The target is a ribonuclease T2 family protein from an unclassified Paludibacterium.

Target sequence: MRVSGKKTWRWLWCLAALVVLPAQAGNWILALSWAPGFCATHAEKRQCGDLADPQSFAARHLTLHGLWPEAQNCPATPLRPGDLPAGLERVMPGVRDGLAEHEWRKHGSCSGMQPNAYFRQMMDLADRVNGSSLGRFLSAHAGARVTLDELHAALTPDYADGRRSVRFICGGERLQEIRFYLNDWSSFLGKSGQAGLWRRAQGTDRCDDSVLL

Starting minibinder sequence: SAEDRAAMIAEIKDLLDGYDIDSLSDDELKSLIRQVIDIAAKYNGISEDDANALYDRASKGSPESKKAFLNELKQALVDEGDFDIEDLLYYYF

Backbone model:
């Protein structure tokens, strides 16, 4: 008696499931904060306390604002403290000001992810941006004045279409936020095959030509 | 809906038109922010309790934070790009 057929059929179903995972596709916005610029007019917020140390993560790197699917305010259980991944507060200091609860209720609820997975995905995407040419440029020029064109040029080594799919948002002359318009984040700032992963941003950059980081 | 979003944008544009945000007193900034929250609540189905909590949060912000919020909102309305009133409030306050 040779029973040789069961293992092959299990693999075919697993492979088919992996091939048909379009759940990562969609109209998404990744929003990252530049705390040195944001906190210049918000010094009283608890999330801005890290800037007392110029070597803190928030002083040198982009921090999390949100990851936004197209839908909003889907039915969901309120976020619980145990749902937050370890290390989130360092890279999302807005947690100190209630940002995680807001982002889950309004946006994460529509992501199709469990709360812990949603915030881990945000952390991974922010880590990819901070490790990119743009992220290194921001870290090297924190506190300096740059041009909007230099910010877009810093994207080019990692993504040639950044002018179409990335928006810089200033308050006055200072950079406060960067938005990344995505169809699919699975290969975001990853290896090859980036066609169709990015989507056209709405609106224009909300910065003047001269930007204080 | 797209119709509700367009109507909300039109009402907030009408509200903010003619103001020099940077010249407003803190009481004027609070009043304007209250009205923005009330318009957003009308179109986005925000409860009265949640709208009051948003206002309480924003009213405690510095005058600089209130100006930053209203100036960002005014700019976003010109572009008619992606923005959300609750996200801006939680971001700025």
């Amino acid at each position: 008696m040779r029973v040789s057929g069961k293992k092959t059929w299990r693999w075919l179903w697993c492979l088919a499931a992996l091939v048909v995972l379009p759940a990562q596709a969609g109209n998404w916005i990744l929003a990252l904060s530049w705390a040195p610029g944001f906190c210049a007019t918000h010094a009283e917020k608890r999330q801005c306390g890290d800037l007392a140390d110029p070597q803190s993560f928030a002083a040198r790197h982009l921090t999390l604002h949100g990851l936004w699917p197209e839908a909003q305010n889907c039915p969901a259980t309120p976020l619980r403290p145990g749902d937050l991944p370890a290390g989130l507060e360092r890279v999302m200091p807005g947690v100190r000001d209630g940002l995680a609860e807001h982002e889950w209720r309004k946006h994460g609820s529509c992501s199709g992810m469990q709360p812990n997975a949603y915030f881990r995905q945000m952390m991974d995407l922010a880590d990819r941006v901070n490790g990119s040419s743009l992220g290194r440029f921001l870290s090297a020029h924190a506190g300096a004045r740059v041009t909007l064109d230099e910010l877009h040029a810093a994207l080019t080594p990692d993504y040639a279409d950044g002018r179409r799919s990335v928006r810089f948002i200033c308050g006055g002359e200072r950079l406060q936020e960067i938005r990344f318009y995505l169809n699919d984040w699975s290969s975001f700032l990853g290896k090859s095959g980036q066609a169709g992963l990015w989507r056209r941003a709405q609106g224009t950059d909300r910065c003047d030509d001269s930007v204080l980081l | 809906s797209a119709e509700d979003r367009a109507a909300m944008i039109a009402e907030i544009k009408d509200l903010l038109d003619g103001y020099d945000i940077d010249s407003l007193s803190d009481d004027e900034l609070k009043s304007l922010i209250r009205q923005v929250i009330d318009i957003a609540a009308k179109y986005n189905g925000i409860s009265e309790d949640d709208a009051n909590a948003l206002y309480d949060r924003a009213s405690k912000g510095s005058p600089e934070s209130k100006k930053a919020f209203l100036n960002e909102l005014k700019q976003a309305l010109v572009d008619e790009g992606d923005f959300d009133i609750e996200d801006l409030l939680y971001y700025y306050f």

All structures here are computed rather than measured, so read every effect on binding as a prediction.

## Trial 1: Glu72

Each trial is compared with the best design so far, called the reference, which for now is the starting design. The binder's Glu72, in helix 4, forms a salt bridge with the target's Arg206. Briefly, what does Glu72 to Asn do to binding?

Prediction: It improves it greatly, and the variant becomes the reference. Asn72 only grazes the target's Ile169, Cys170, Gln176 and Arg206, but the binder's Ser65 and Asp79 now rest against target His42 and Gly203, respectively. A shorter, neutral side chain may let the helix settle better, outweighing the lost salt bridge.

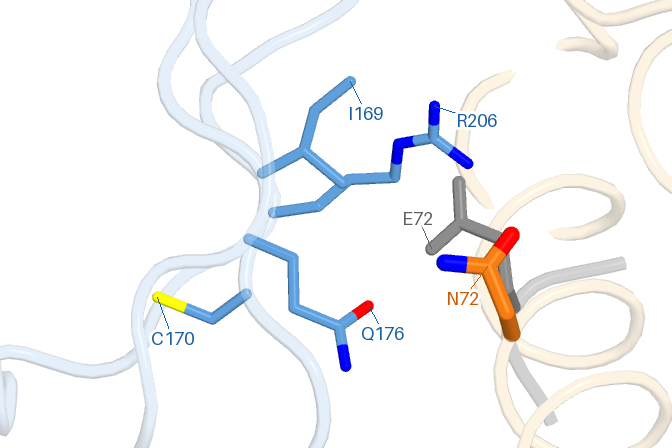
Glu72 to Asn, with the old side chain in gray, the new one in orange and the target's Ile169, Cys170, Gln176 and Arg206 in blue. These views use one predicted model apiece and draw its polar contacts as dashes; the description keeps to bonds found in a majority of the models.

## Trial 2: Glu64, Asp82 and Tyr90

The binder's Glu64, in helix 4, brushes target Thr41. Its loop residue Asp82 hydrogen-bonds to target Tyr181 and, through its backbone, Arg179, while Tyr90 in helix 5 leans on target His102. Which way do Glu64 to Leu, Asp82 to Arg and Tyr90 to Ser push binding?

Prediction: Sharply downward, with no reliable binding arrangement found. Arg82 could be repelled by the target's Arg179, and Ser90 lacks a ring, but this trial cannot separate the substitutions.

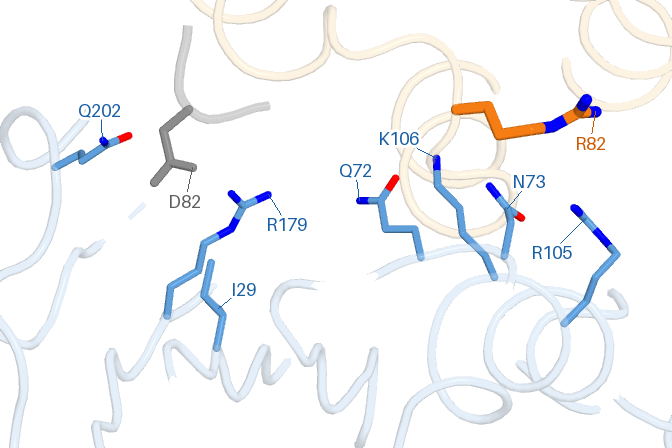
Asp82 to Arg, overlaid on the reference pose, with target residues including Ile29, Lys106, Arg179 and Gln202.

## Trial 3: Arg57, Gln75 and Ala76

The binder's Arg57, in helix 3, hydrogen-bonds to the backbone of target Asp97 and lies near the similarly charged Lys45. In helix 4, Gln75 grazes target Cys170 and Arg206, and Ala76 also grazes Arg206. Would Arg57 to Leu, Gln75 to Asp and Ala76 to Lys together mature affinity?

Prediction: No, they erode it badly, and the complex cannot be modelled with confidence. Leucine cannot make a side-chain hydrogen bond, and lysine brings positive charge toward target Arg206; either might contribute.

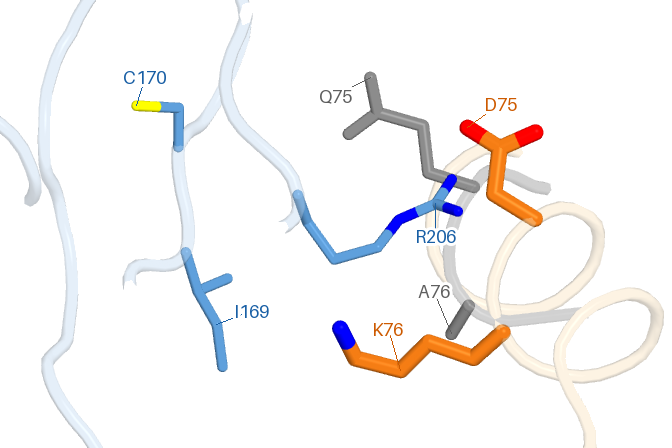
Gln75 to Asp and Ala76 to Lys, with the target's Ile169, Cys170 and Arg206.

## Trial 4: Asp79, Asp84 and Phe93

The binder's Asp79, in helix 4, touches target Gly203, hydrogen-bonds to the Thr204 backbone and pairs with Arg206. Loop residue Asp84 forms a salt bridge with target Lys106, and the backbone of the terminal Phe93 hydrogen-bonds to target Lys45. Is combining Asp79 to Tyr, Asp84 to Glu and Phe93 to Ala neutral for binding?

Prediction: No, it is highly detrimental. Tyr79 merely lies against Arg206, Glu84 touches Lys106 but bonds to target Gln72 instead, and Ala93 hardly reaches Lys45. The binder's Glu86 and Tyr92 lose contacts too. The broken salt bridges probably outweigh the new contacts, though no single substitution can be blamed.

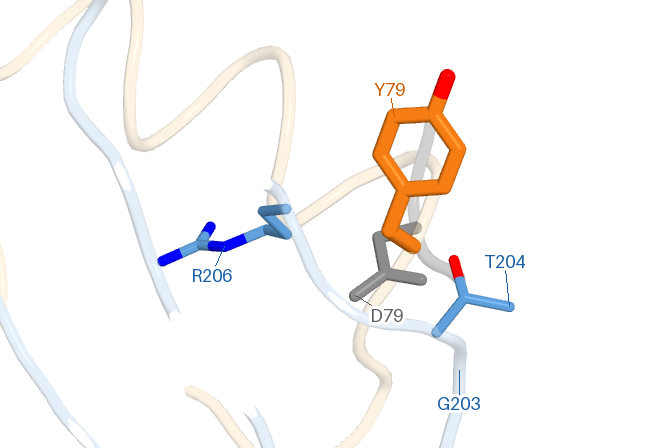
Asp79 to Tyr, with the target's Gly203, Thr204 and Arg206.

## Trial 5: Asp87

In helix 5, the binder's Asp87 hydrogen-bonds to target His102 and His107 and forms a salt bridge with Lys106, while sitting near the negative Glu103. In short, how does Asp87 to Gln affect binding?

Prediction: It impairs it severely, leaving no dependable pose. A short carboxylate seems to suit this cluster of histidines and lysine. Glutamine is longer and uncharged, which probably costs more than any relief from repulsion by Glu103.

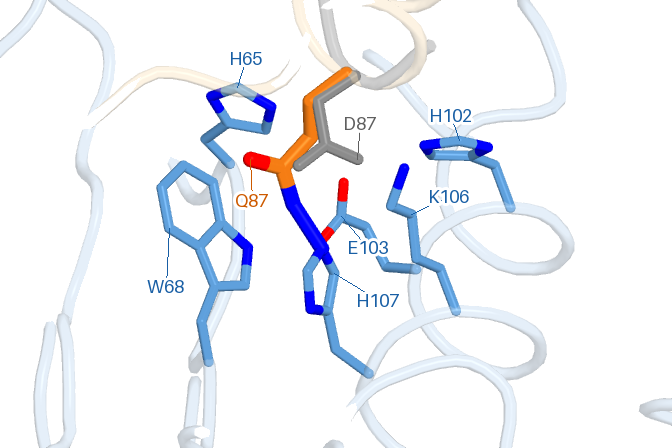
Asp87 to Gln, with target residues including His102, Glu103, Lys106 and His107.

## Trial 6: Phe93

The binder's Phe93 holds target Lys45 through a backbone hydrogen bond. In which direction does Phe93 to Gln move binding?

Prediction: Downward. Gln93 keeps that bond, and the binder's Asn72 and Gln75 gain hydrogen bonds, while its Ser62 loses one to target Glu44. These contacts do not clearly explain the decline; perhaps the ring helps support the binder's own structure.

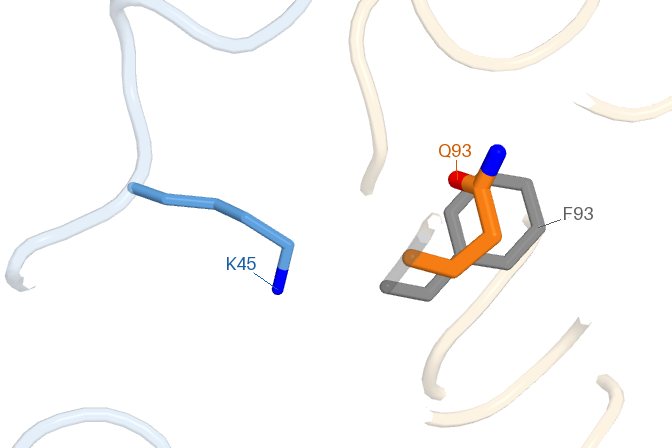
Phe93 to Gln, with the target's Lys45.

## Trial 7: Ser62, Tyr90 and Tyr91

The binder's loop residue Ser62 hydrogen-bonds to target Glu44. In helix 5, Tyr90 rests on target His102, and Tyr91 nestles against target Phe38 and His65 while hydrogen-bonding to Ser33. Would Ser62 to Tyr, Tyr90 to Gln and Tyr91 to Asn count as affinity maturation?

Prediction: No, affinity falls steeply, and no convincing complex emerges. Removing neighboring aromatic rings plausibly strips helix 5 of its grip, but the added bulk at position 62 may also matter.

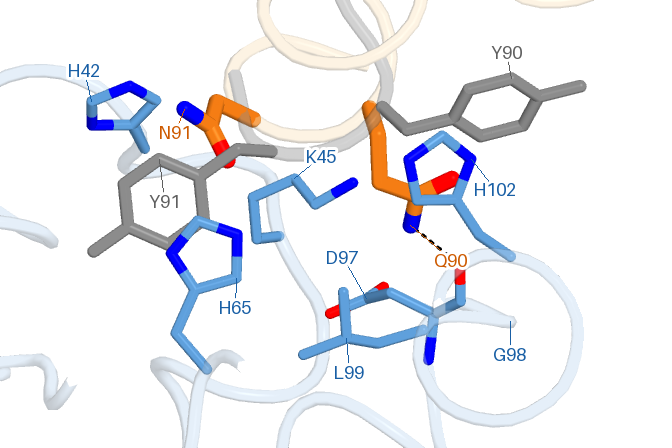
Tyr91 to Asn and Tyr90 to Gln, with target residues including His42, His65, Leu99 and His102.

## Trial 8: Glu86

The binder's Glu86, in helix 5, forms salt bridges with the target's Arg105 and Lys106. Is Glu86 to Arg a neutral change as far as binding goes?

Prediction: No, it is very damaging, and the binder cannot be placed reliably. Reversing the charge probably turns attraction to this positive patch into repulsion.

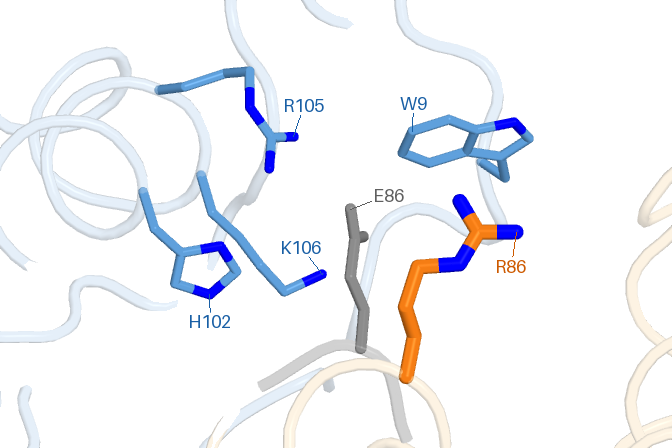
Glu86 to Arg, with the target's Trp9, His102, Arg105 and Lys106.

## Trial 9: Tyr90

The binder's Tyr90 lies against target His102. Briefly, what does Tyr90 to Ser, on its own, mean for binding?

Prediction: It impairs it greatly, with no trustworthy pose. Serine is probably too small to replace a broad ring against the histidine. This substitution alone could account for the loss in trial 2, which leaves its companions there unjudged.

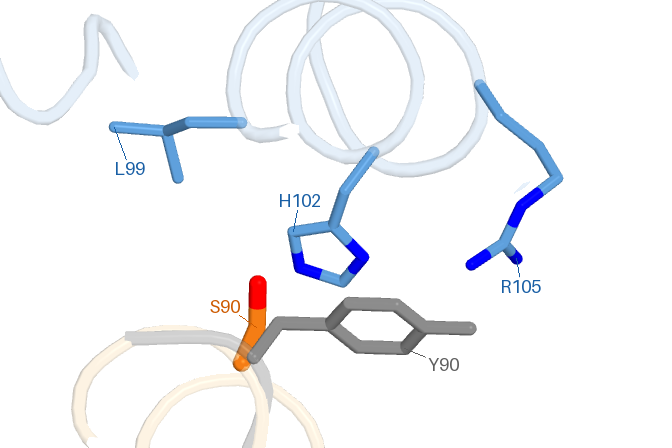
Tyr90 to Ser, overlaid on the reference pose, with the target's Leu99, His102 and Arg105.

## Trial 10: Tyr91

The binder's Tyr91 combines contact with target Phe38 and His65 with a hydrogen bond to Ser33. Where does Tyr91 to Glu send binding?

Prediction: Far downward. Glu91 still touches Phe38 and His65, but loses the bond to Ser33 and sits near the target's negative Glu177. The site appears to prefer a neutral ring tipped with a hydroxyl, and charge repulsion may add to the cost.

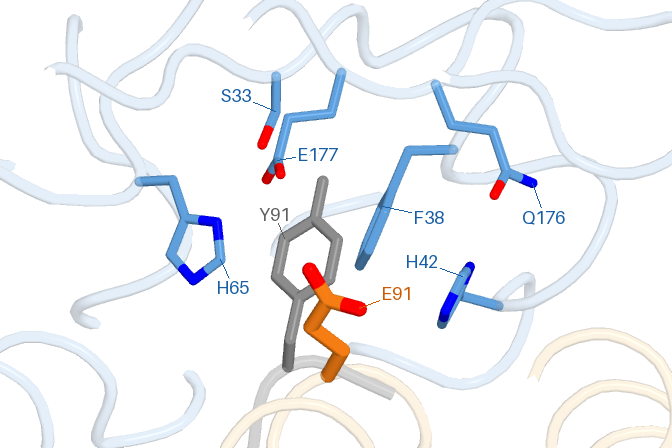
Tyr91 to Glu, with target residues including Ser33, Phe38, His65 and Glu177.

## Trial 11: Ser62

The binder's Ser62, in the loop before helix 4, hydrogen-bonds to target Glu44. Would Ser62 to Pro be considered an affinity-maturing change?

Prediction: No, it erodes affinity heavily. Pro62 makes no lasting contact with the target, and the binder's Ser65 no longer rests on target His42. Proline has neither a hydroxyl nor a backbone NH to offer Glu44, and its rigidity may distort the loop.

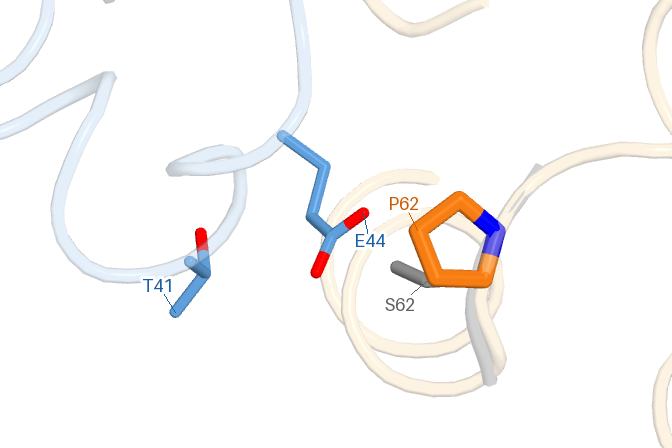
Ser62 to Pro, with the target's Thr41 and Glu44.

## Trial 12: Glu64, Tyr91 and Phe93

The binder's Glu64 brushes target Thr41, Tyr91 engages target Ser33, Phe38 and His65, and Phe93 bonds through its backbone to target Lys45. Are Glu64 to Asp, Tyr91 to Glu and Phe93 to Tyr jointly neutral for binding?

Prediction: No, they are strongly detrimental. Asp64 loses touch with the target, Tyr93 only skims Lys45, and Glu91 again sits near Glu177. The binder's Arg57 and Ser62 also lose hydrogen bonds. Glu91 alone carries a large penalty, and the other substitutions evidently do not rescue it.

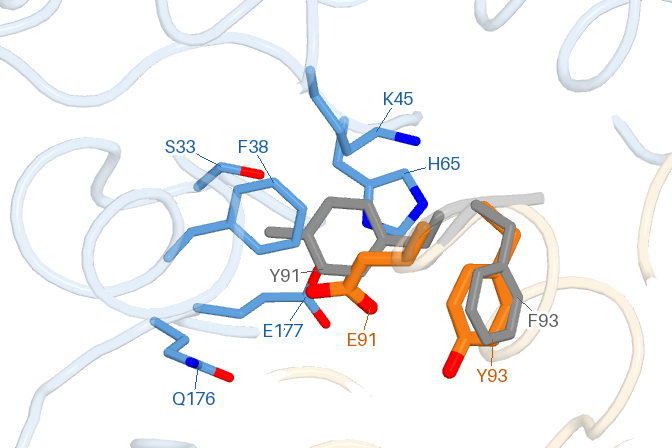
Tyr91 to Glu and Phe93 to Tyr, with target residues including Ser33, Phe38, Lys45, His65 and Glu177.

## Trial 13: Tyr91

The binder's Tyr91 sits among the target's Ser33, Phe38 and His65, with Glu177 nearby. How does Tyr91 to Lys affect binding?

Prediction: It impairs it severely, and no credible pose results. Since both charges fare badly here, the common cause is probably the loss of tyrosine's ring and hydroxyl, which the asparagine in trial 7 also lacks.

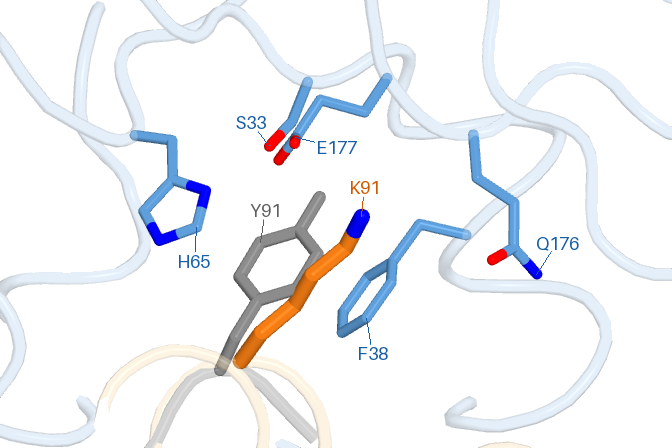
Tyr91 to Lys, with the target's Ser33, Phe38, His65, Gln176 and Glu177.

## Trial 14: Glu64

The binder's Glu64, in helix 4, makes only glancing contact with target Thr41. In which direction does Glu64 to Leu, alone, push binding?

Prediction: Upward, and this variant becomes the reference. Leu64 settles against Thr41, although the binder's Asp82 loses some contact with target Tyr181. A nonpolar side chain probably suits threonine's methyl group better than a carboxylate does. The loss in trial 2 apparently masked this benefit.

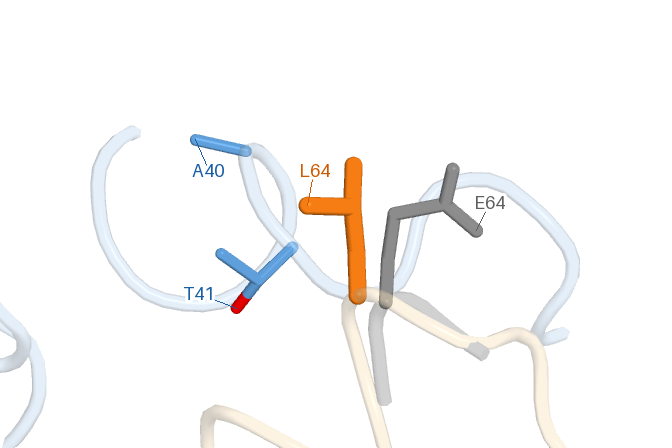
Glu64 to Leu, with the target's Ala40 and Thr41.

## Trial 15: Gln75, Leu77 and Leu89

The binder's Gln75 lightly touches target Cys170 and Arg206, while Leu77 in helix 4 and Leu89 in helix 5 make no consistent target contact. Would Gln75 to Ser, Leu77 to Val and Leu89 to Ile mature affinity?

Prediction: Yes, and all three enter the reference. Ser75 just brushes Arg206, and Val77 and Ile89 remain clear of the target. The binder's Asn72 gains a backbone hydrogen bond to Arg206, and Asp79 gains a hydrogen bond to target Thr204 and closer contact with Arg206, while Ser62 loses a backbone bond to Glu44. Helix 4 may seat better, but the credit cannot be divided.

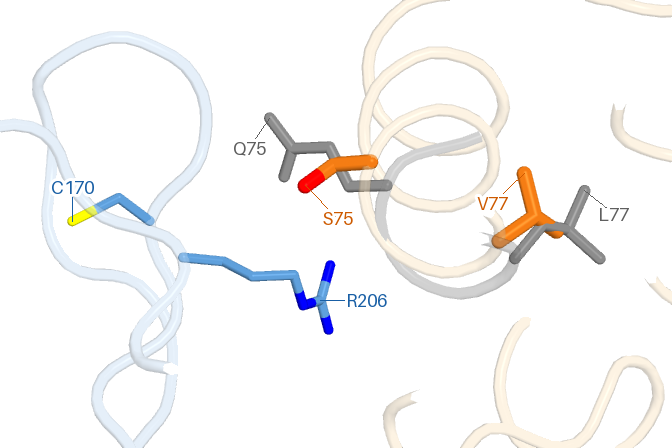
Gln75 to Ser and Leu77 to Val, with the target's Cys170 and Arg206.

## Trial 16: Asp14

The binder's Asp14, in helix 1, has no persistent contact with the target. Is Asp14 to Ala neutral for binding?

Prediction: Yes, essentially neutral, so the reference keeps Asp14. Ala14 does not engage the target either, which probably explains the indifference.

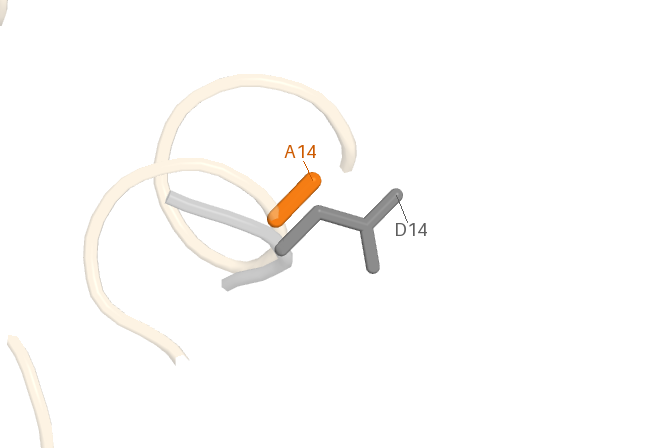
Asp14 to Ala, with no target residue close enough to be drawn.

## What the target wants

The best design overall comes from trial 15 and carries Glu64 to Leu, Glu72 to Asn, Gln75 to Ser, Leu77 to Val and Leu89 to Ile. Its interface is modelled with confidence, and it is predicted to bind far better than the starting design.

Final sequence: SAEDRAAMIAEIKDLLDGYDIDSLSDDELKSLIRQVIDIAAKYNGISEDDANALYDRASKGSPLSKKAFLNNLKSAVVDEGDFDIEDLIYYYF

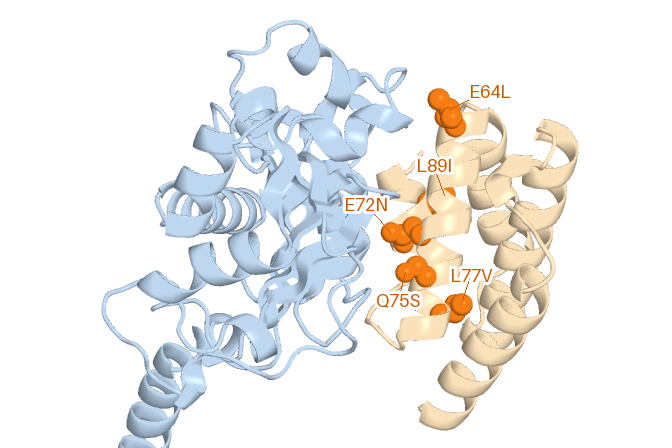
The whole final complex, with the target in pale blue, the binder in pale orange and the side chains that differ from the start as orange spheres.

The predictions favor keeping the acidic and aromatic side chains of the binder's helix 5. Glu86 pairs with target Arg105 and Lys106, and Asp87 with His102, Lys106 and His107. Tyr90 supplies a ring against target His102, and Tyr91 a ring and hydroxyl for Phe38, His65 and Ser33. Around these, the predictions favor Ser62 as a hydrogen-bond donor to target Glu44, and phenylalanine over glutamine at position 93. The binder's Arg57, Asp79, Asp82, Asp84 and Tyr92 also contribute contacts, but none is tested alone.

Along helix 4, the predictions favor uncharged side chains at selected positions: nonpolar leucine at 64 near target Thr41, short asparagine at 72 near Arg206 and, less certainly, serine at 75. They argue against reversing the charge at binder position 86, replacing the carboxylate at 87, giving up the rings at 90 and 91, or putting proline at 62.